# Mutating a minibinder against an Alistipes helix-turn-helix protein

The target was a helix-turn-helix protein from Alistipes.

Target sequence: MDSQRHNETLMKAVAKRFSELRKAKGLSQIEIYRDIGIHIGRIESGYSNITMGTFSDLCKYYNISFEEFFDSLDVE

Starting binder sequence: PPNSPEARRLIRQIRKLLRELKAIAEFIIEAAGGAPPDSGLGFVMMVYLNVRGKFEKARDAGDVEKLRRLHRILKKFMAIMNSN

The predicted pose of the binder on its target:
Amino acid sequence: MDSQRHNETLMKAVAKRFSELRKAKGLSQIEIYRDIGIHIGRIESGYSNITMGTFSDLCKYYNISFEEFFDSLDVE
Amino acid sequence: PPNSPEARRLIRQIRKLLRELKAIAEFIIEAAGGAPPDSGLGFVMMVYLNVRGKFEKARDAGDVEKLRRLHRILKKFMAIMNSN
């Protein structure tokens, strides 16, 4: 698997998990933009790279640690 | 205990997985022509650095439960990275 496919697989898994966290808290994508200025729709599409700063901000917003986030990722 | 056979096994296994993850992270950045700080292309490298830091703390503290958790997380992450 080349570097592009490795990155795409990861971004899709991350996008799916953030979408699940948002929906579990009953939040709209617009509410997140209002609260922390992040356009999460692009991230949840799975086609955009996420920066380290944005990842950290979202984890803080959802009150989840890096370890908890990655422990919850689906492996398939 | 910090020097148990389980702890030594976990430390050895985590080091191997971290070496593999680092190689993937470096390959992704190099293939993209080098990633500046704060680029999305550095995400795999960020995961590597975060897990490495937590591993070093757990290793030094003899925290076998944390070592088990980090090992599980790394195995999950590598399974994702190696999926079709």

All structures and binding outcomes described here came from computation, not from experiment.

## Round 1: I80→N

The mutation I80→N, in the binder's third helix, decreased predicted affinity relative to the starting design, which remained the baseline. Neither version could be placed reliably on the target, so contacts could not explain the result. Replacing a hydrophobic side chain with a small polar amide may have removed surface suited to burial.

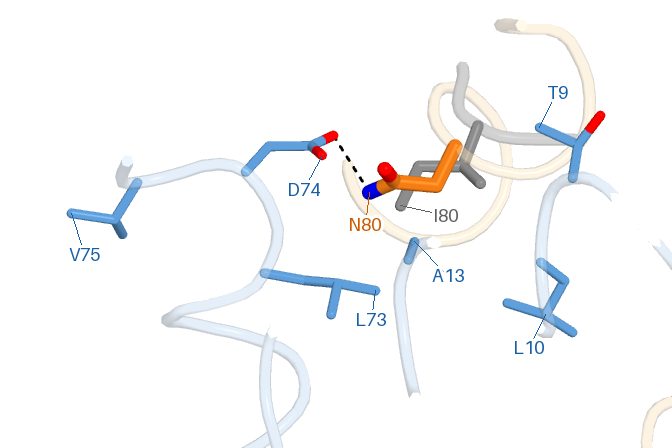
Binder mutation I80→N, with the old side chain in gray, the new one in orange, and target residues including L10, A13, L73 and V75 in blue. Each close-up shows one of several predicted models, with close polar atoms joined by dashes; only those that persist from model to model count as bonds in the text.

## Round 2: N50→Y

With N50→Y in the binder's second helix, predicted affinity was essentially unchanged. The binding geometry was uncertain with either asparagine or the much larger tyrosine, so the comparison said little about this position. The starting design stayed as the baseline.

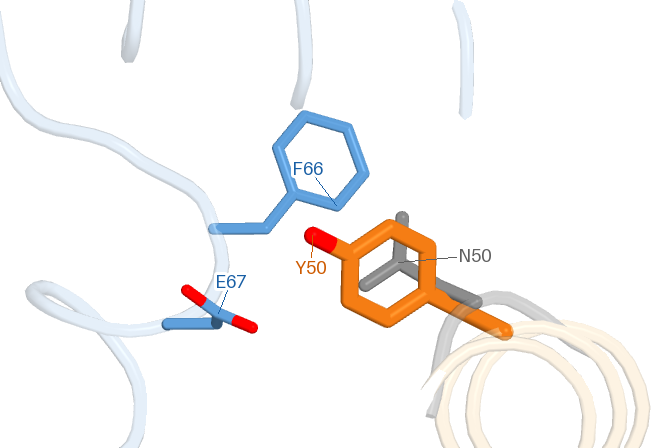
Binder mutation N50→Y with target residues F66 and E67.

## Round 3: L41→K

L41→K, also in the second helix, increased predicted affinity and became the baseline. The binder now took up a well-defined position, although the lysine only grazed target N7 and N49. Such light contact hardly explained the gain. One possibility is that this peripheral site suited a charged, water-loving side chain better than an exposed leucine.

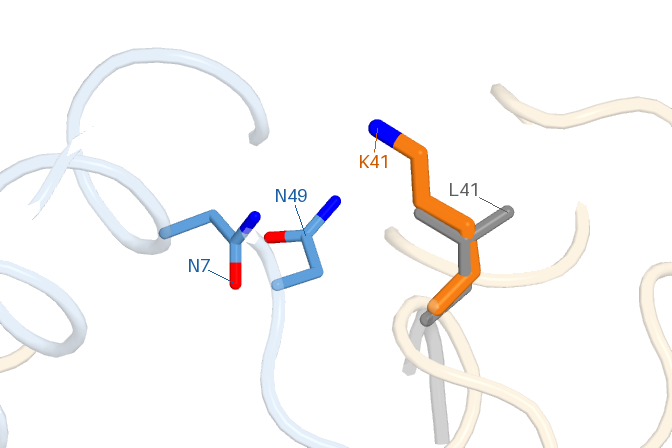
Binder mutation L41→K with target residues N7 and N49.

## Round 4: N50→Y alongside K41

Repeated on the baseline carrying K41, N50→Y decreased predicted affinity and was dropped. Both asparagine and tyrosine rested against target F66, but other contacts disappeared: binder V51 lost target F66, binder K54 lost its packing against target E67, and binder I80 lost target V75. The bulky ring probably disturbed the surrounding fit, a cost that could show only once there was a defined fit to disturb.

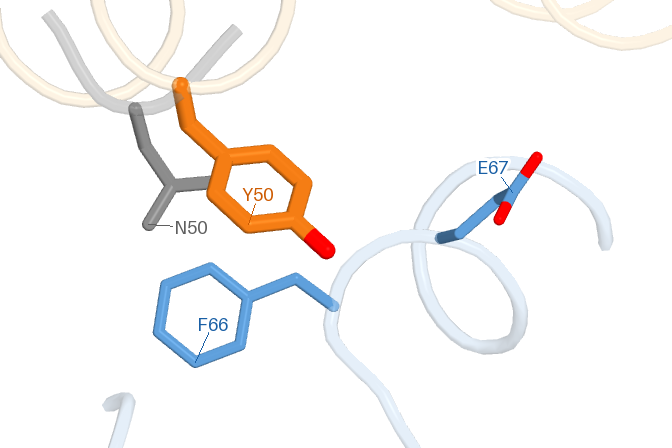
N50→Y in the K41 binder, with target residues F66 and E67.

## Round 5: K76→L

K76→L, in the third helix, brought a large decrease in predicted affinity. The lysine had formed a salt bridge with target D71, hydrogen-bonded to that residue's backbone, and lain against target D71 and V75. With leucine, the binder no longer had a dependable placement. A leucine side chain offers neither charge nor a hydrogen-bond donor, which likely accounted for the loss. The baseline kept K76.

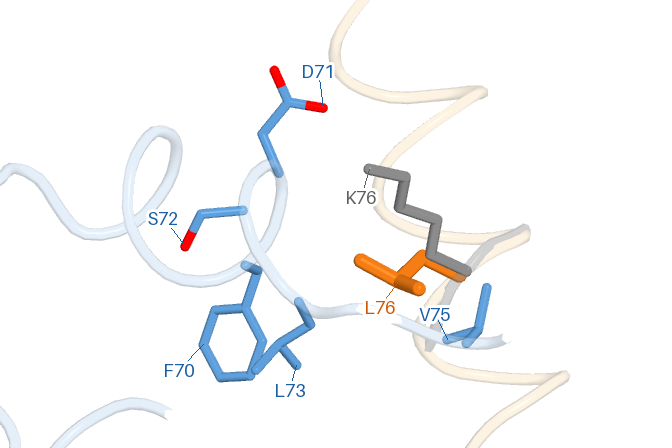
Binder mutation K76→L laid onto the earlier design's pose, with target residues including D71, L73 and V75.

## Round 6: F27→Y

Changing F27→Y in the first helix left predicted affinity about level. Phenylalanine had touched target D2 and S3, whereas tyrosine touched target M1 and S3 and hydrogen-bonded to the backbone of M1. A hydrogen bond at an exposed chain end competes with water, which may be why it added no clear benefit. The mutation was not carried forward.

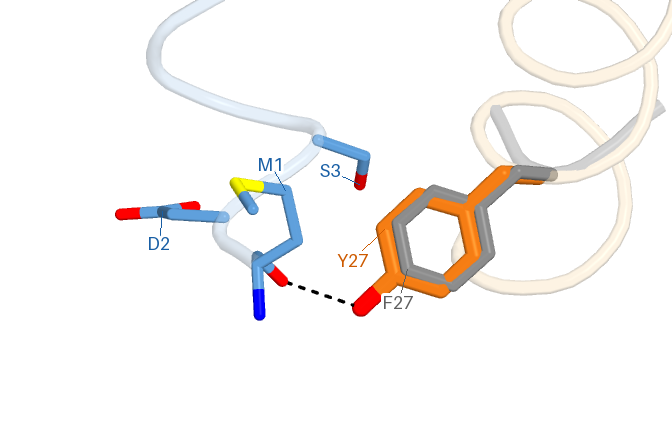
Binder mutation F27→Y with target residues M1, D2 and S3.

## Round 7: R72→K

After R72→K in the third helix, predicted affinity decreased. Arginine had made a salt bridge with target D71, and the lysine variant could not be positioned with confidence. Both residues are positive, so charge alone was evidently not enough. Arginine's longer reach and broad guanidinium group may have suited this pairing better, and R72 stayed.

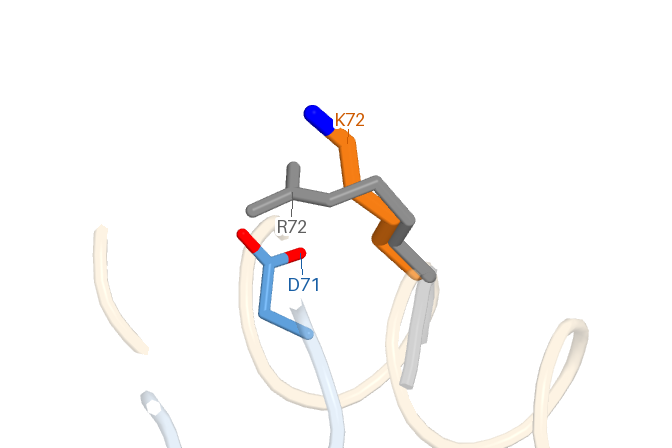
Binder mutation R72→K with target residue D71.

## Round 8: M81→L

M81→L, near the end of the third helix, made no appreciable difference to predicted affinity. Each residue sat against target H6 and L10 and used its own backbone to hydrogen-bond to H6. The site appeared to accept either medium-sized hydrophobic side chain, and the baseline retained methionine.

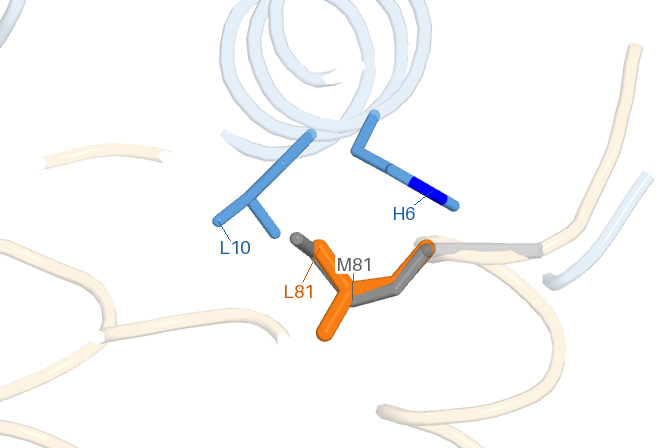
Binder mutation M81→L with target residues H6 and L10.

## Round 9: M46→V

The second-helix mutation M46→V decreased predicted affinity and was set aside. Binder M46 had leaned on target M52, while the valine variant had no trustworthy binding geometry. Valine branches at its beta carbon, right beside the backbone, and tends to fit helices less comfortably than methionine. That shape may have been the problem, though the contacts could not confirm it.

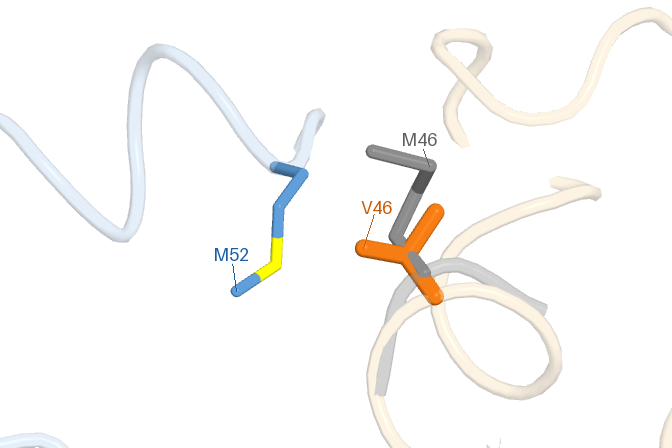
Binder mutation M46→V with target residue M52.

## Round 10: R69→L

R69→L, in the third helix, produced a large increase in predicted affinity and joined K41 in the baseline. Arginine had made only glancing contact with target E67, E68 and D71. Leucine settled against E67 and D71, although binder V47 lost contact with target F66.

A positive residue might seem ideal beside these acids, but this arginine had formed no salt bridge. Leucine probably fitted better against the carbon portions of the acidic side chains, and it is also a good helix former.

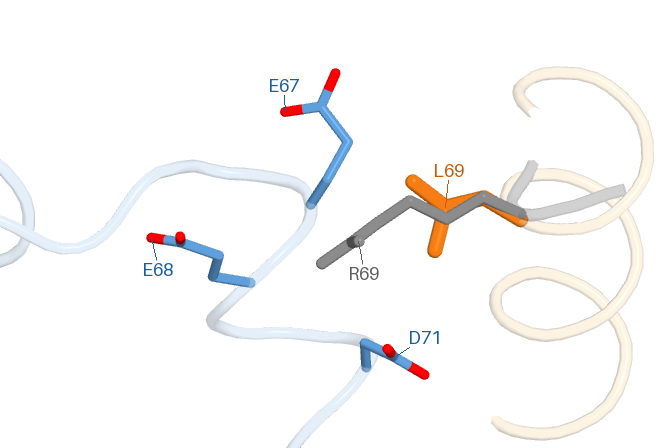
Binder mutation R69→L with target residues E67, E68 and D71.

## Round 11: V51→F

With V51→F in the second helix, predicted affinity held roughly steady. Valine had contacted target F66, and phenylalanine reached target F70 as well. The added aromatic contact brought no evident gain, perhaps because accommodating the ring cost about as much as it returned. V51 remained in the baseline.

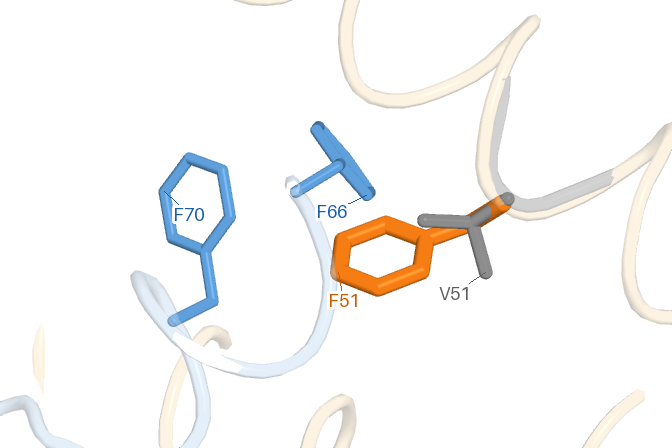
Binder mutation V51→F with target residues F66 and F70.

## Round 12: F77→L

F77→L, in the third helix, increased predicted affinity greatly. Phenylalanine had contacted target L10 and F70, while leucine kept only F70. Elsewhere, however, binder I28 came to rest against target N7, and the backbone of binder I80 gained a hydrogen bond to target T9. The smaller side chain plausibly let the rest of the binder seat more closely. The baseline now carried K41, L69 and L77.

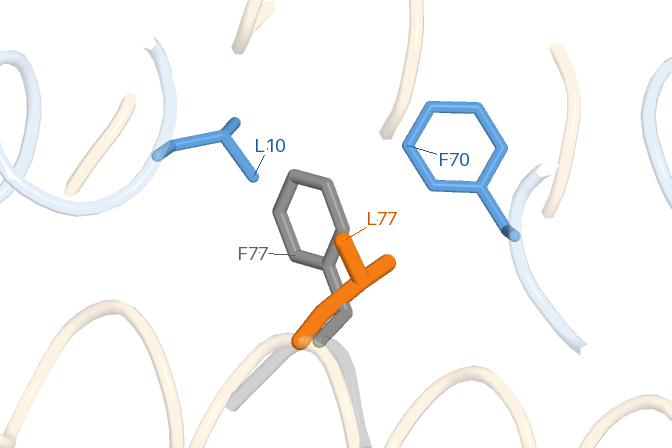
Binder mutation F77→L with target residues L10 and F70.

## Round 13: M46→N

M46→N, in the second helix, left predicted affinity much as it was and was not adopted. Asparagine preserved the contact with target M52, although binder F43 lost its contact with target T51. A long hydrophobic side chain therefore seemed unnecessary here. Valine's earlier decrease may have reflected its particular shape, but the two mutations were made on different baselines, which limited the comparison.

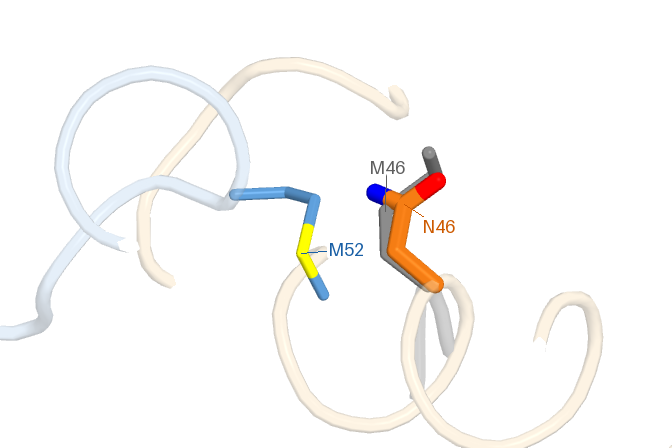
Binder mutation M46→N with target residue M52.

## Round 14: K66→N

The third-helix mutation K66→N had little effect on predicted affinity. Lysine had lain along target E67 and formed a salt bridge with it, whereas asparagine made no persistent contact with the target. This salt bridge appeared dispensable, possibly because binder K54 also paired with target E67. The baseline was left as it stood.

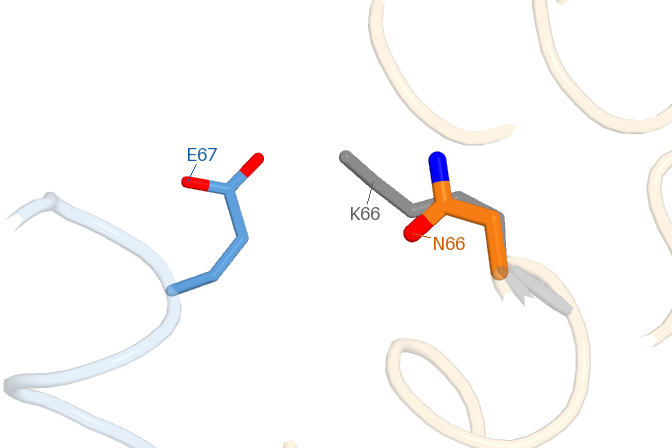
Binder mutation K66→N with target residue E67.

## Round 15: I28→N

I28→N, in the first helix, led to a decrease in predicted affinity. Isoleucine had fitted against target S3 and N7, but asparagine only brushed them, and neighbouring binder F27 lost contact with target M1. Although serine and asparagine are polar, this patch of the target seemed to reward a snug nonpolar shape over another amide. I28 was retained.

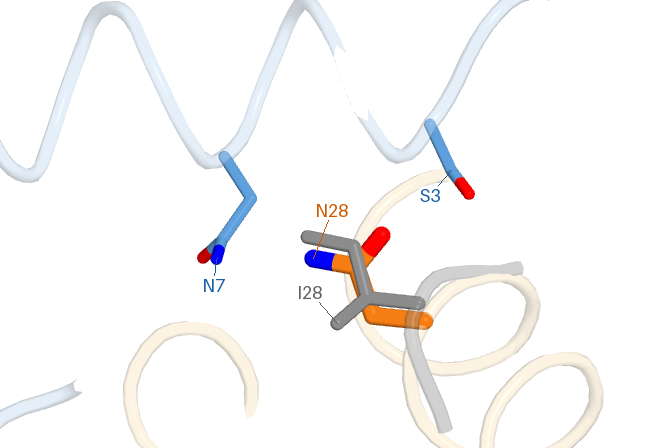
Binder mutation I28→N with target residues S3 and N7.

## Round 16: F43→A

With F43→A in the second helix, predicted affinity decreased sharply. The ring had nestled among target L10, M11, I50, T51, M52, F55 and F70, of which alanine reached only M11. The losses spread: binder F27 parted from target M1, and binder I80 lost both its backbone hydrogen bond to target T9 and its contact with target L10. Binder F43 most likely served as an anchor in a largely hydrophobic pocket, and the baseline kept it.

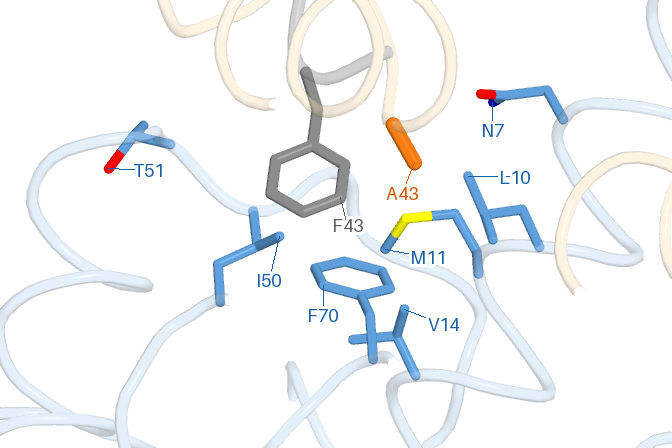
Binder mutation F43→A with target residues including L10, M11, I50, T51 and F70.

## The final design

The best design was the baseline from round 12, combining L41→K, R69→L and F77→L. Its predicted affinity was far higher than that of the start, and its interface was modelled with confidence.

Final binder sequence: PPNSPEARRLIRQIRKLLRELKAIAEFIIEAAGGAPPDSGKGFVMMVYLNVRGKFEKARDAGDVEKLRLLHRILKKLMAIMNSN

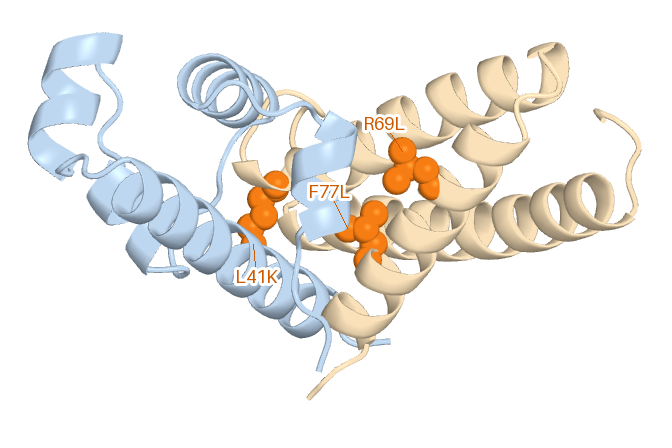
The whole final complex, with the target in pale blue, the binder in pale orange, and the side chains that differ from the start as orange spheres.

## What this target wanted from a binder

The predictions favored a large hydrophobic anchor at binder position 43, where phenylalanine filled the pocket lined by target L10, M11, I50, M52, F55 and F70. Around it, fit seemed to matter more than bulk. On the binder, leucine did much better than phenylalanine at 77, and isoleucine did better than asparagine at 28 and 80. In the final model, binder I80 lay against target T9, L10, A13, L73 and V75, consistent with a preference for a nonpolar side chain.

Along the target's acidic stretch, the predictions favored arginine at binder position 72 and lysine at 76, both paired with target D71, but leucine at 69, where arginine had made no salt bridge. Lysine was also preferred to leucine at binder position 41, although it was not among the final interface contacts.

Other binder positions were more forgiving: tyrosine at 27, asparagine at 46 or 66, phenylalanine at 51 and leucine at 81 each left predicted affinity about the same. The changes to avoid, according to the predictions, were shrinking the anchor, altering the partners of target D71, placing asparagine at binder position 28 or 80, using valine at 46, and crowding position 50 with tyrosine.